A nanobody against an S-Ena endospore appendage

The target is the S-Ena type endospore appendage protein of Aneurinibacillus aneurinilyticus.

Target sequence: MGCKDGMGFTCCPEKEFVQDKLCCDIRLTTTTATTVYILDSSIACAGLFASGMIKNCNTAVTDTLTVTFLRGTTTIRTITIPAGGCAAFTVSGFDTINVVAAAATPEAPAVGEICITPRYRIG

Starting nanobody, numbered sequentially like the target: QVQLQESGGGLVQAGGSLRLSCAASGSSGIIAHMGWYRQAPGKQREFVAISISEVTLYAGSVKGRFTISRDNAKNTVYLQMNSLEPEDTAVYYCNVFWRRENYWGQGTQVTVSA

Computed backbone of the complex, before any changes:
Amino acid sequence: MGCKDGMGFTCCPEKEFVQDKLCCDIRLTTTTATTVYILDSSIACAGLFASGMIKNCNTAVTDTLTVTFLRGTTTIRTITIPAGGCAAFTVSGFDTINVVAAAATPEAPAVGEICITPRYRIG
Amino acid sequence: QVQLQESGGGLVQAGGSLRLSCAASGSSGIIAHMGWYRQAPGKQREFVAISISEVTLYAGSVKGRFTISRDNAKNTVYLQMNSLEPEDTAVYYCNVFWRRENYWGQGTQVTVSA
Repeated sequence: MGCKDGMGFTCCPEKEFVQDKLCCDIRLTTTTATTVYILDSSIACAGLFASGMIKNCNTAVTDTLTVTFLRGTTTIRTITIPAGGCAAFTVSGFDTINVVAAAATPEAPAVGEICITPRYRIG
Repeated sequence: QVQLQESGGGLVQAGGSLRLSCAASGSSGIIAHMGWYRQAPGKQREFVAISISEVTLYAGSVKGRFTISRDNAKNTVYLQMNSLEPEDTAVYYCNVFWRRENYWGQGTQVTVSA
């Protein structure tokens, strides 16, 4: 099966893109919405899809993390992660991830981890 | 720029009820993150309740007594406060998240007398 004119394939007509895994600690000192991931829309024509996980490292059972994936101001998906839990995801069409902690102060911050492998097309 | 207008605060006796409203203007769409915080004298501002799209969260001290709700057509969030206790006395602030920024109202005083 070689390249054929009738199928419109040349080798590599579009660049496949892969971005290395990114991990960051989540440390929230307030319960207001906090942005933990941003993709500038000028970088990607077709938007973002990504796989990853978000871990809630809090210990008190009521200390949830609520994660929202946004495109601009539009909510794409919302996930609530219980204390000690982890949510793995594959989500497309977002440019922002926010986290809201159910409890957080400067003296007792909410803690967690986000790891994400974003993929976006160039061209 | 989002502007927030709170209303509904006042003085009430213990066991009573109040309903707070917060209307947001200046957004060009539905605001997904709308919530309530409070600050008692000499204390830090603390979380009370938030509505995130279809998800609601409550502080443990108010769960079962307070109910958050919203009207997306009016970009308005409400806090129904029942079974009020003197410990609920505080300035209550509306908070929204819009276009990667947090916005705050000026606050409305709630005072619960014994």

However reasonable they look, all the structures and binding effects described here are computed predictions, not measurements.

The first mutant is I52->L/L57->R, both in the nanobody's CDR2. I52 packs against target T66 and V100, while L57 only grazes those residues and T64. The pair is predicted to be very harmful, and the starting design remains the incumbent. No reliable complex emerges. A reshaped side chain against the valine or a new charge beside it could be responsible, and this mutant cannot separate the two.

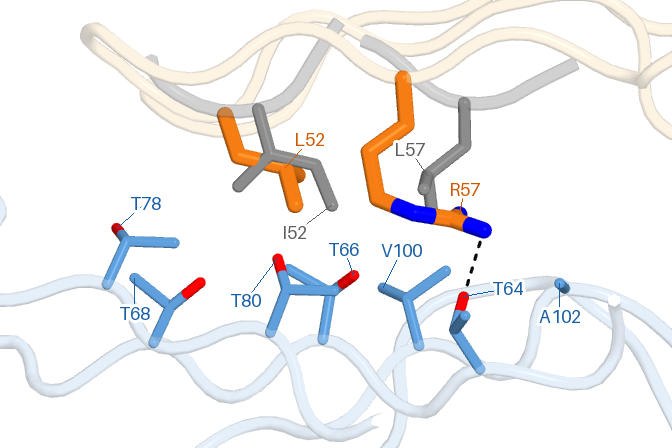
I52->L/L57->R near target T64, T66, V100 and A102, with old side chains in gray, new ones in orange and target residues in blue. The close-ups each come from a single predicted structure, whose polar contacts are dashed; a bond that most other predictions lack is treated as absent in the text.

Next comes S53->N/N95->Q. In CDR2, S53 hydrogen bonds to target T75, and in CDR3, N95 just brushes target T32. This mutant is less likely to bind, by the model, which cannot place it with confidence. Both mutations keep a polar group but move it farther from the backbone, which might spoil a short-range fit, though neither can be blamed individually.

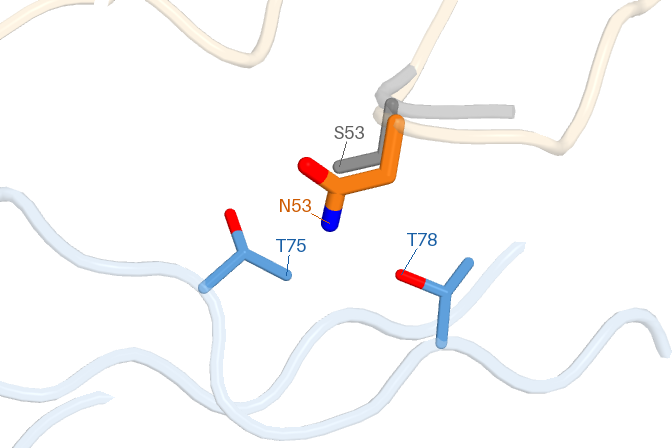
S53->N beside target T75 and T78.

A32->V adds two methyl groups to a CDR1 residue that makes only glancing contact with target T75. The mutation is predicted to be helpful, and this mutant becomes the incumbent. V32 packs against target L70, so the likely gain is a hydrophobic contact that alanine is too short to make.

The rest of the interface adjusts as well. Nanobody H33, V55 and F97 pick up packing against target N98, T66 and T34, respectively. Nanobody Y37 stops packing on target T31, and the hydrogen bonds from S53 to target T75 and from R100 to the backbone of target D95 are lost.

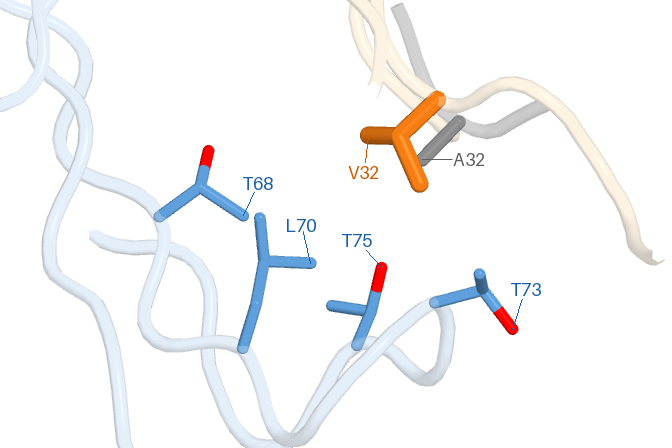
A32->V among target T68, L70, T73 and T75.

On the V32 background, I52->F puts an aromatic ring where the CDR2 isoleucine lies against target T66 and V100. By the model, the mutant is much less likely to bind. There is no trustworthy pose to inspect. Both side chains are hydrophobic, so I suspect that the change in shape is poorly accommodated in this particular background.

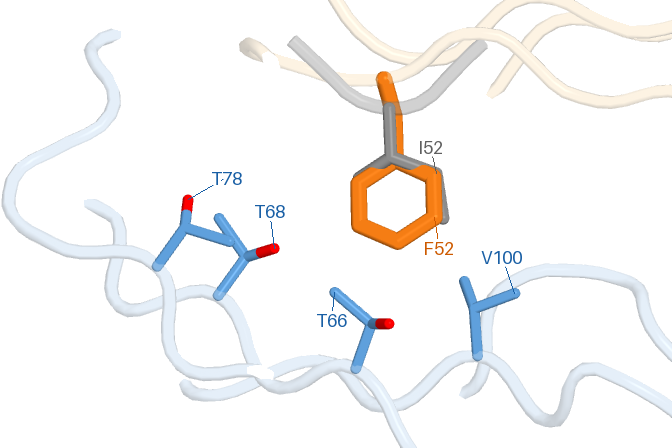
I52->F with target T66, T68, T78 and V100.

I52->W replaces the same isoleucine, and its contacts with target T66 and V100, with tryptophan. This is predicted to be very harmful, and no convincing complex forms. The broad double ring may require more rearrangement than the neighboring residues can offer.

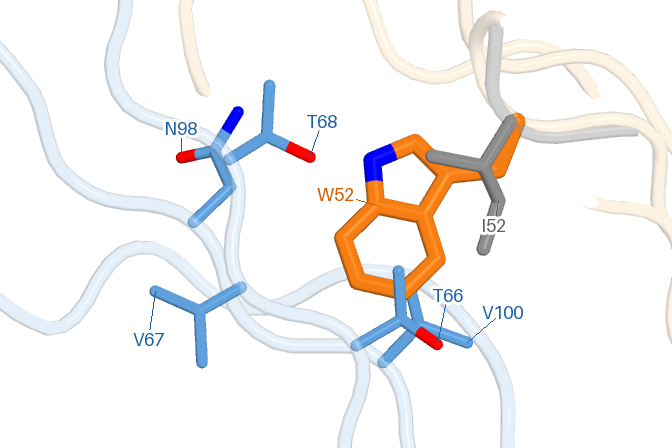
I52->W laid onto the incumbent's pose, near target T66, T68, N98 and V100.

At the base of CDR3, N95->T shortens and branches a side chain that hardly reaches target T32. The model makes this mutant far less likely to bind and finds no dependable pose. So faint a contact does not explain the loss. Both mutants that alter N95 have fared badly, so the asparagine may help support the loop.

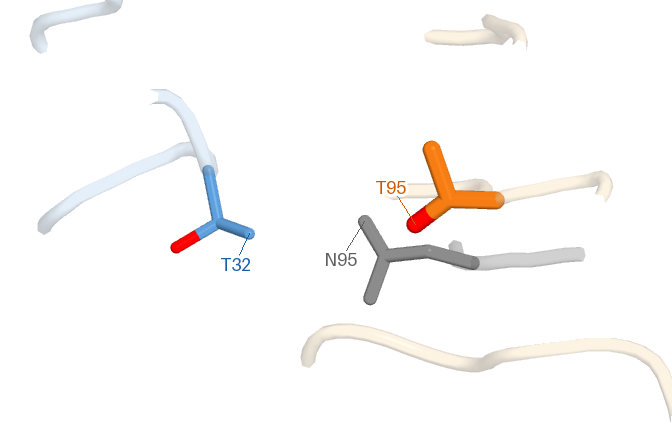
N95->T next to target T32.

Toward the other end of CDR3, N102->Y swaps a small amide for a phenol ring. In the incumbent, the asparagine lightly touches target T32 and A33. The substitution is predicted to do serious harm, leaving the nanobody without a well-defined position on the target. A residue that makes little contact does not necessarily have usable space around it.

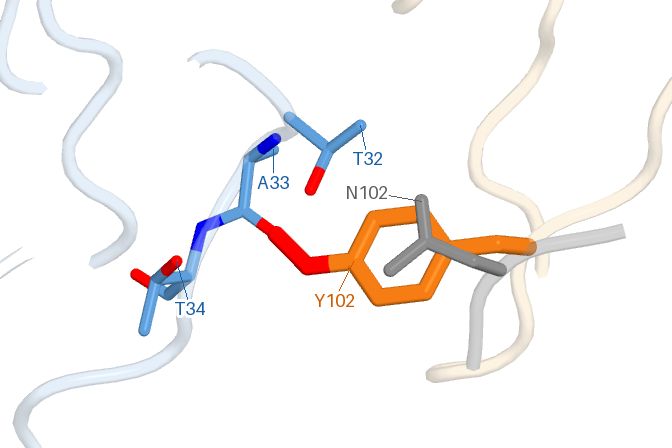
N102->Y alongside target T32, A33 and T34.

N102->E places a negative charge where the nanobody's asparagine skims target T32 and A33. This mutant, too, is much less likely to bind, by the model, and has no credible pose. Glutamate and tyrosine have little in common beyond being longer than asparagine, which points to reach, or to loss of the amide, more than to charge.

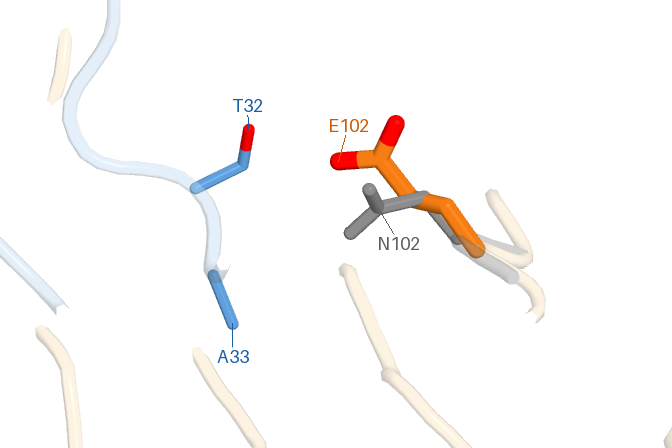
N102->E laid onto the incumbent's pose, beside target T32 and A33.

R100->P changes the CDR3 arginine that lies along target T35 and I38. Proline here is predicted to be very harmful, and the complex is no longer modelled with confidence. It cannot supply the arginine's long packing surface, and it also restricts the backbone and removes its NH group. Either lost contact or a distorted loop could account for the result.

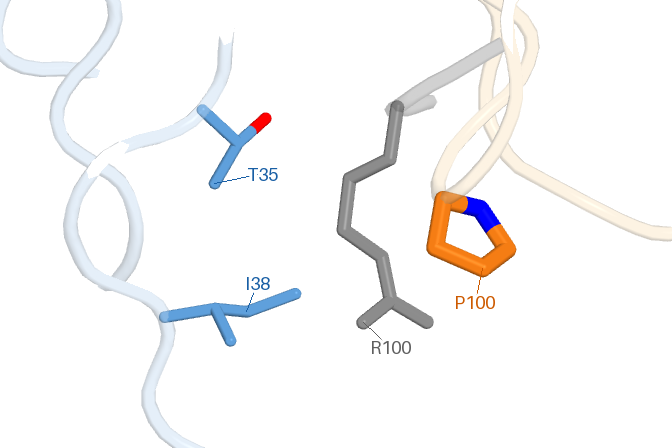
R100->P with target T35 and I38.

Back in CDR2, L57->F enlarges a residue in loose contact with target T64, T66, V100 and A102. The model rates the mutant far less likely to bind and does not settle on a pose. Those light contacts offer no clear explanation, but keeping the position hydrophobic is apparently not enough.

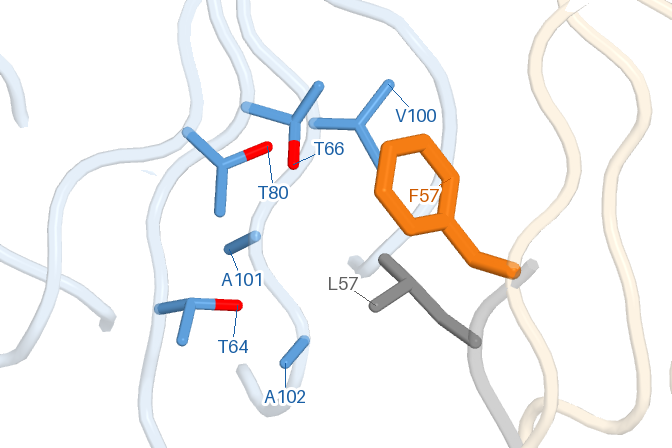
L57->F near target T64, T66, V100 and A102.

N102->R brings a long, positively charged side chain to the CDR3 position that borders target T32 and A33. The mutation is predicted to be severely harmful, again without a reliable complex. An aromatic, an acid and a base have now all lost here. The simplest inference is that a short, neutral amide suits the space next to this target loop.

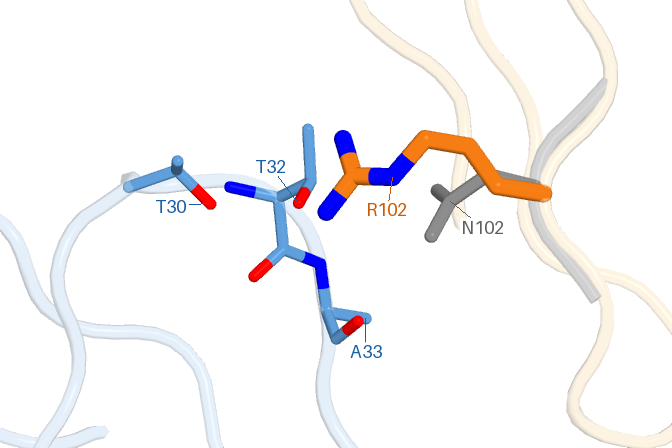
N102->R laid onto the incumbent's pose, near target T30, T32 and A33.

With I52->Y, a phenol ring replaces the nanobody's isoleucine over target T66 and V100. By the model, binding becomes much less likely, and the pose is too uncertain to read. All three aromatics tried at this position are therefore unfavorable when V32 is the only other change.

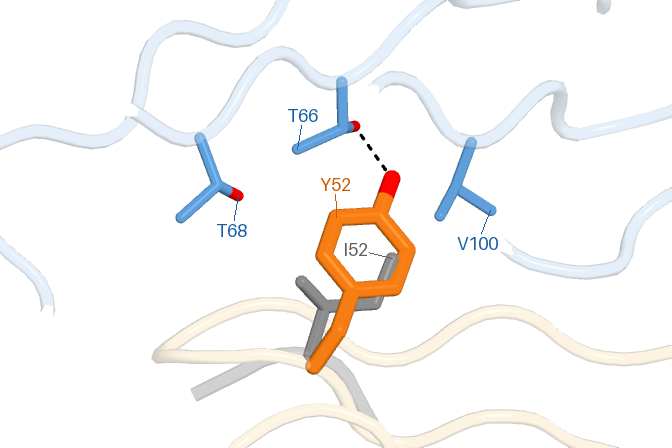
I52->Y against target T66, T68 and V100.

I50->P alters the other CDR2 isoleucine that packs on target V100. It is predicted to be very harmful and yields no dependable complex. Proline probably gives up the hydrophobic contact and also disturbs the strand leading into the loop, since it cannot donate a backbone hydrogen bond.

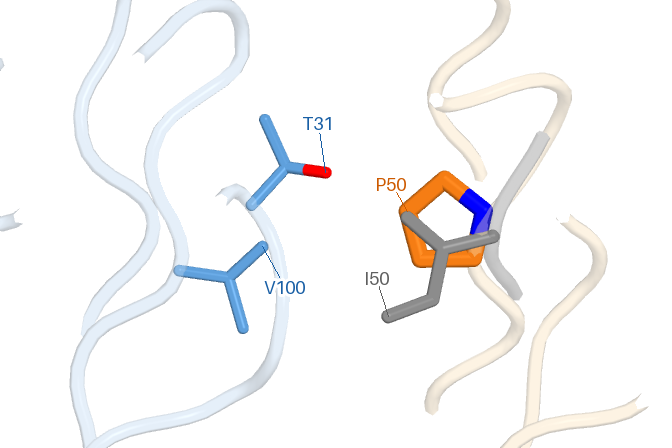
I50->P with target T31 and V100.

In CDR1, H33->F exchanges a polar ring for a slightly larger nonpolar one. The incumbent's histidine rests against target A33 and N98. This mutant is more likely to bind, by the model, and takes over as incumbent, carrying V32 and F33.

The phenylalanine keeps the histidine's contacts and extends to target T68 and V100. A plausible reason is that the methyl groups of alanine, threonine and valine favor a ring with no nitrogens needing hydrogen-bond partners. Elsewhere, nanobody N102 gains a hydrogen bond to the backbone of target A33, while V55 loses its packing on target T66.

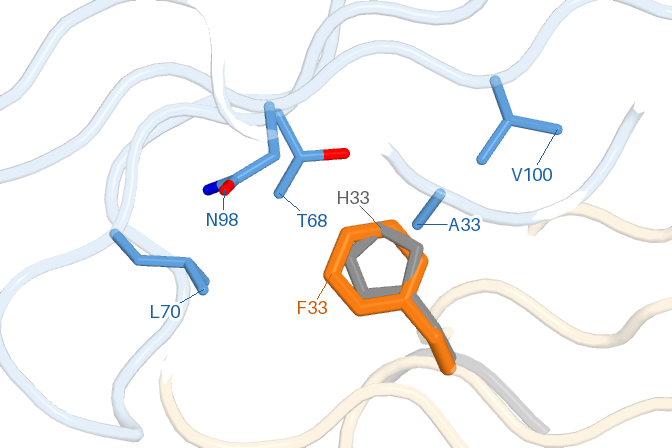
H33->F among target A33, T68, L70, N98 and V100.

S28->Q/G29->H changes two earlier CDR1 residues, neither of which has a consistent contact with the target. The combination is predicted to be harmful. H29 does reach target T73 and pack against it, while Q28 finds no steady partner, so the contacts do not explain the loss. Replacing glycine may cost the loop a preferred conformation, but the glutamine could also contribute.

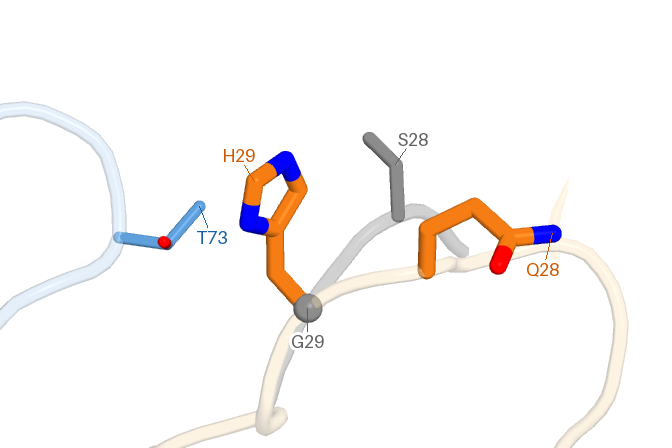
S28->Q/G29->H near target T73.

I52->Y is now tried with F33 in place, where the nanobody's isoleucine still packs on target T66 and V100. The mutant is far less likely to bind than the incumbent, by the model, and cannot be placed reliably. Tyrosine thus loses on both backgrounds, perhaps because its hydroxyl adds length and needs a polar partner in a patch rich in methyl groups.

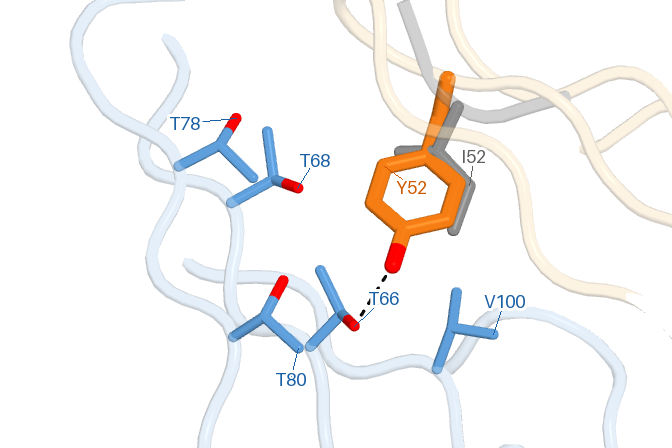
I52->Y beside target T66, T68, T78 and V100.

I30->N/I52->F combines a polar substitution in CDR1 with an aromatic one in CDR2. I30 only grazes target T73, and I52 lies on target T66 and V100. Together the mutations are predicted to be helpful, and both join the incumbent. Each new side chain has the same partners as the old one. Around them, nanobody V32 gains packing on target T73, F33 trades target T68 for L70, and Q44 hydrogen bonds to target E107. The bond from nanobody N102 to the target A33 backbone disappears.

The same I52->F mutation was strongly unfavorable when the nanobody still had I30 and H33. Its effect therefore seems to depend on context, and F33, which also touches target V100, or N30 may let the ring settle. Neither mutation is tested alone on the F33 background, so the gain belongs to the pair.

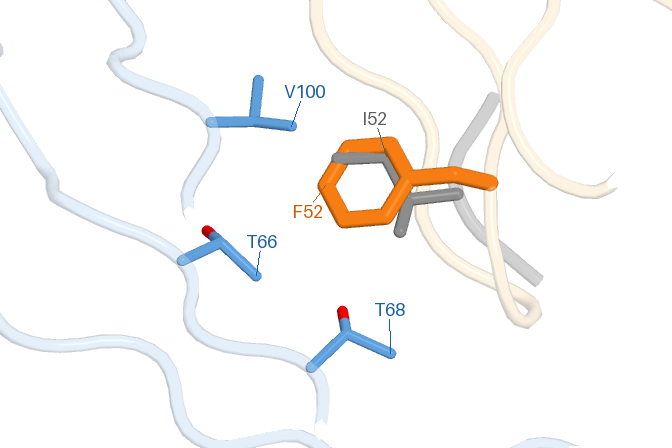
I52->F with target T66, T68 and V100.

R99->Y replaces a CDR3 arginine that has no persistent contact with the target. The model finds this mutant less likely to bind, and the arginine stays. The tyrosine makes no steady contact either, so the interface gives no explanation. An indirect effect through loop shape or overall charge is possible.

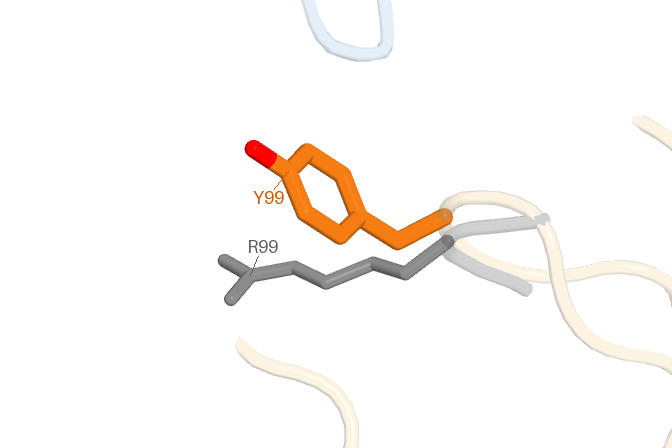
R99->Y, with no target residue close enough to be drawn.

The best design overall carries I30->N/A32->V/H33->F/I52->F. By the model, it is much more likely to bind than the starting nanobody, and its interface is predicted with confidence.

Final sequence: QVQLQESGGGLVQAGGSLRLSCAASGSSGNIVFMGWYRQAPGKQREFVAISFSEVTLYAGSVKGRFTISRDNAKNTVYLQMNSLEPEDTAVYYCNVFWRRENYWGQGTQVTVSA

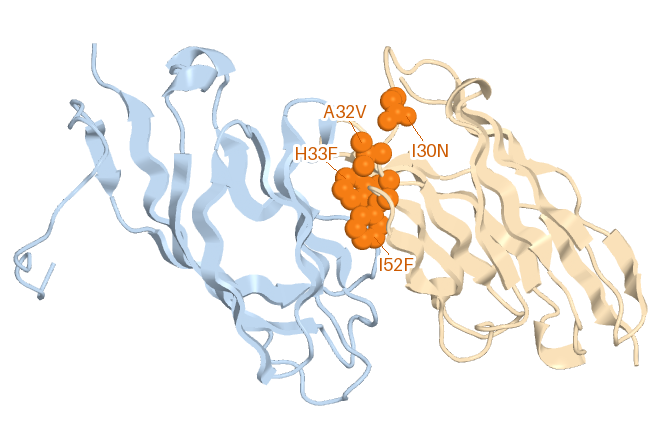
The whole final complex, with the target in pale blue, the nanobody in pale orange and the side chains that differ from the start as orange spheres.

For this threonine-rich surface, the predictions favor well-fitted nonpolar side chains over the exposed strand residues L70 and V100. The nanobody covers target L70 with a small branched residue, V32, and bridges from there to target A33, N98 and V100 with the nonpolar ring of F33. These are the two positions where a single mutation is predicted to help. Nanobody I50 and F52 also cover target V100, with F52 and V55 lying on target T66. Position 52 appears to need a hydrophobic residue matched to its neighbors, and phenylalanine wins there only in the company of N30 and F33.

Around that center, the modelled interface uses aromatics against the target's threonines and alanine. Nanobody Y37, F47 and W104 meet the target loop at T31 and T32, F97 lies on target A33 and T34, and W98 on target T73. Hydrogen bonds run from nanobody Y37 to target T31 and the loop's backbone, from Q44 to target E107, and from the short S53 to target T75, a bond that is back in the final design. The long side chain of nanobody R100 packs along target T35 and I38. Of these, only S53 and R100 were ever mutated, so the other roles rest on the model's contacts alone.

The predictions argue against proline at nanobody positions 50 and 100, tyrosine or tryptophan at 52, and longer or charged replacements for N102. They also favor keeping N95, L57 and R99, even though these touch the target little or not at all. On this target, neither a sparse contact nor a newly gained one is enough to tell how a mutation will fare.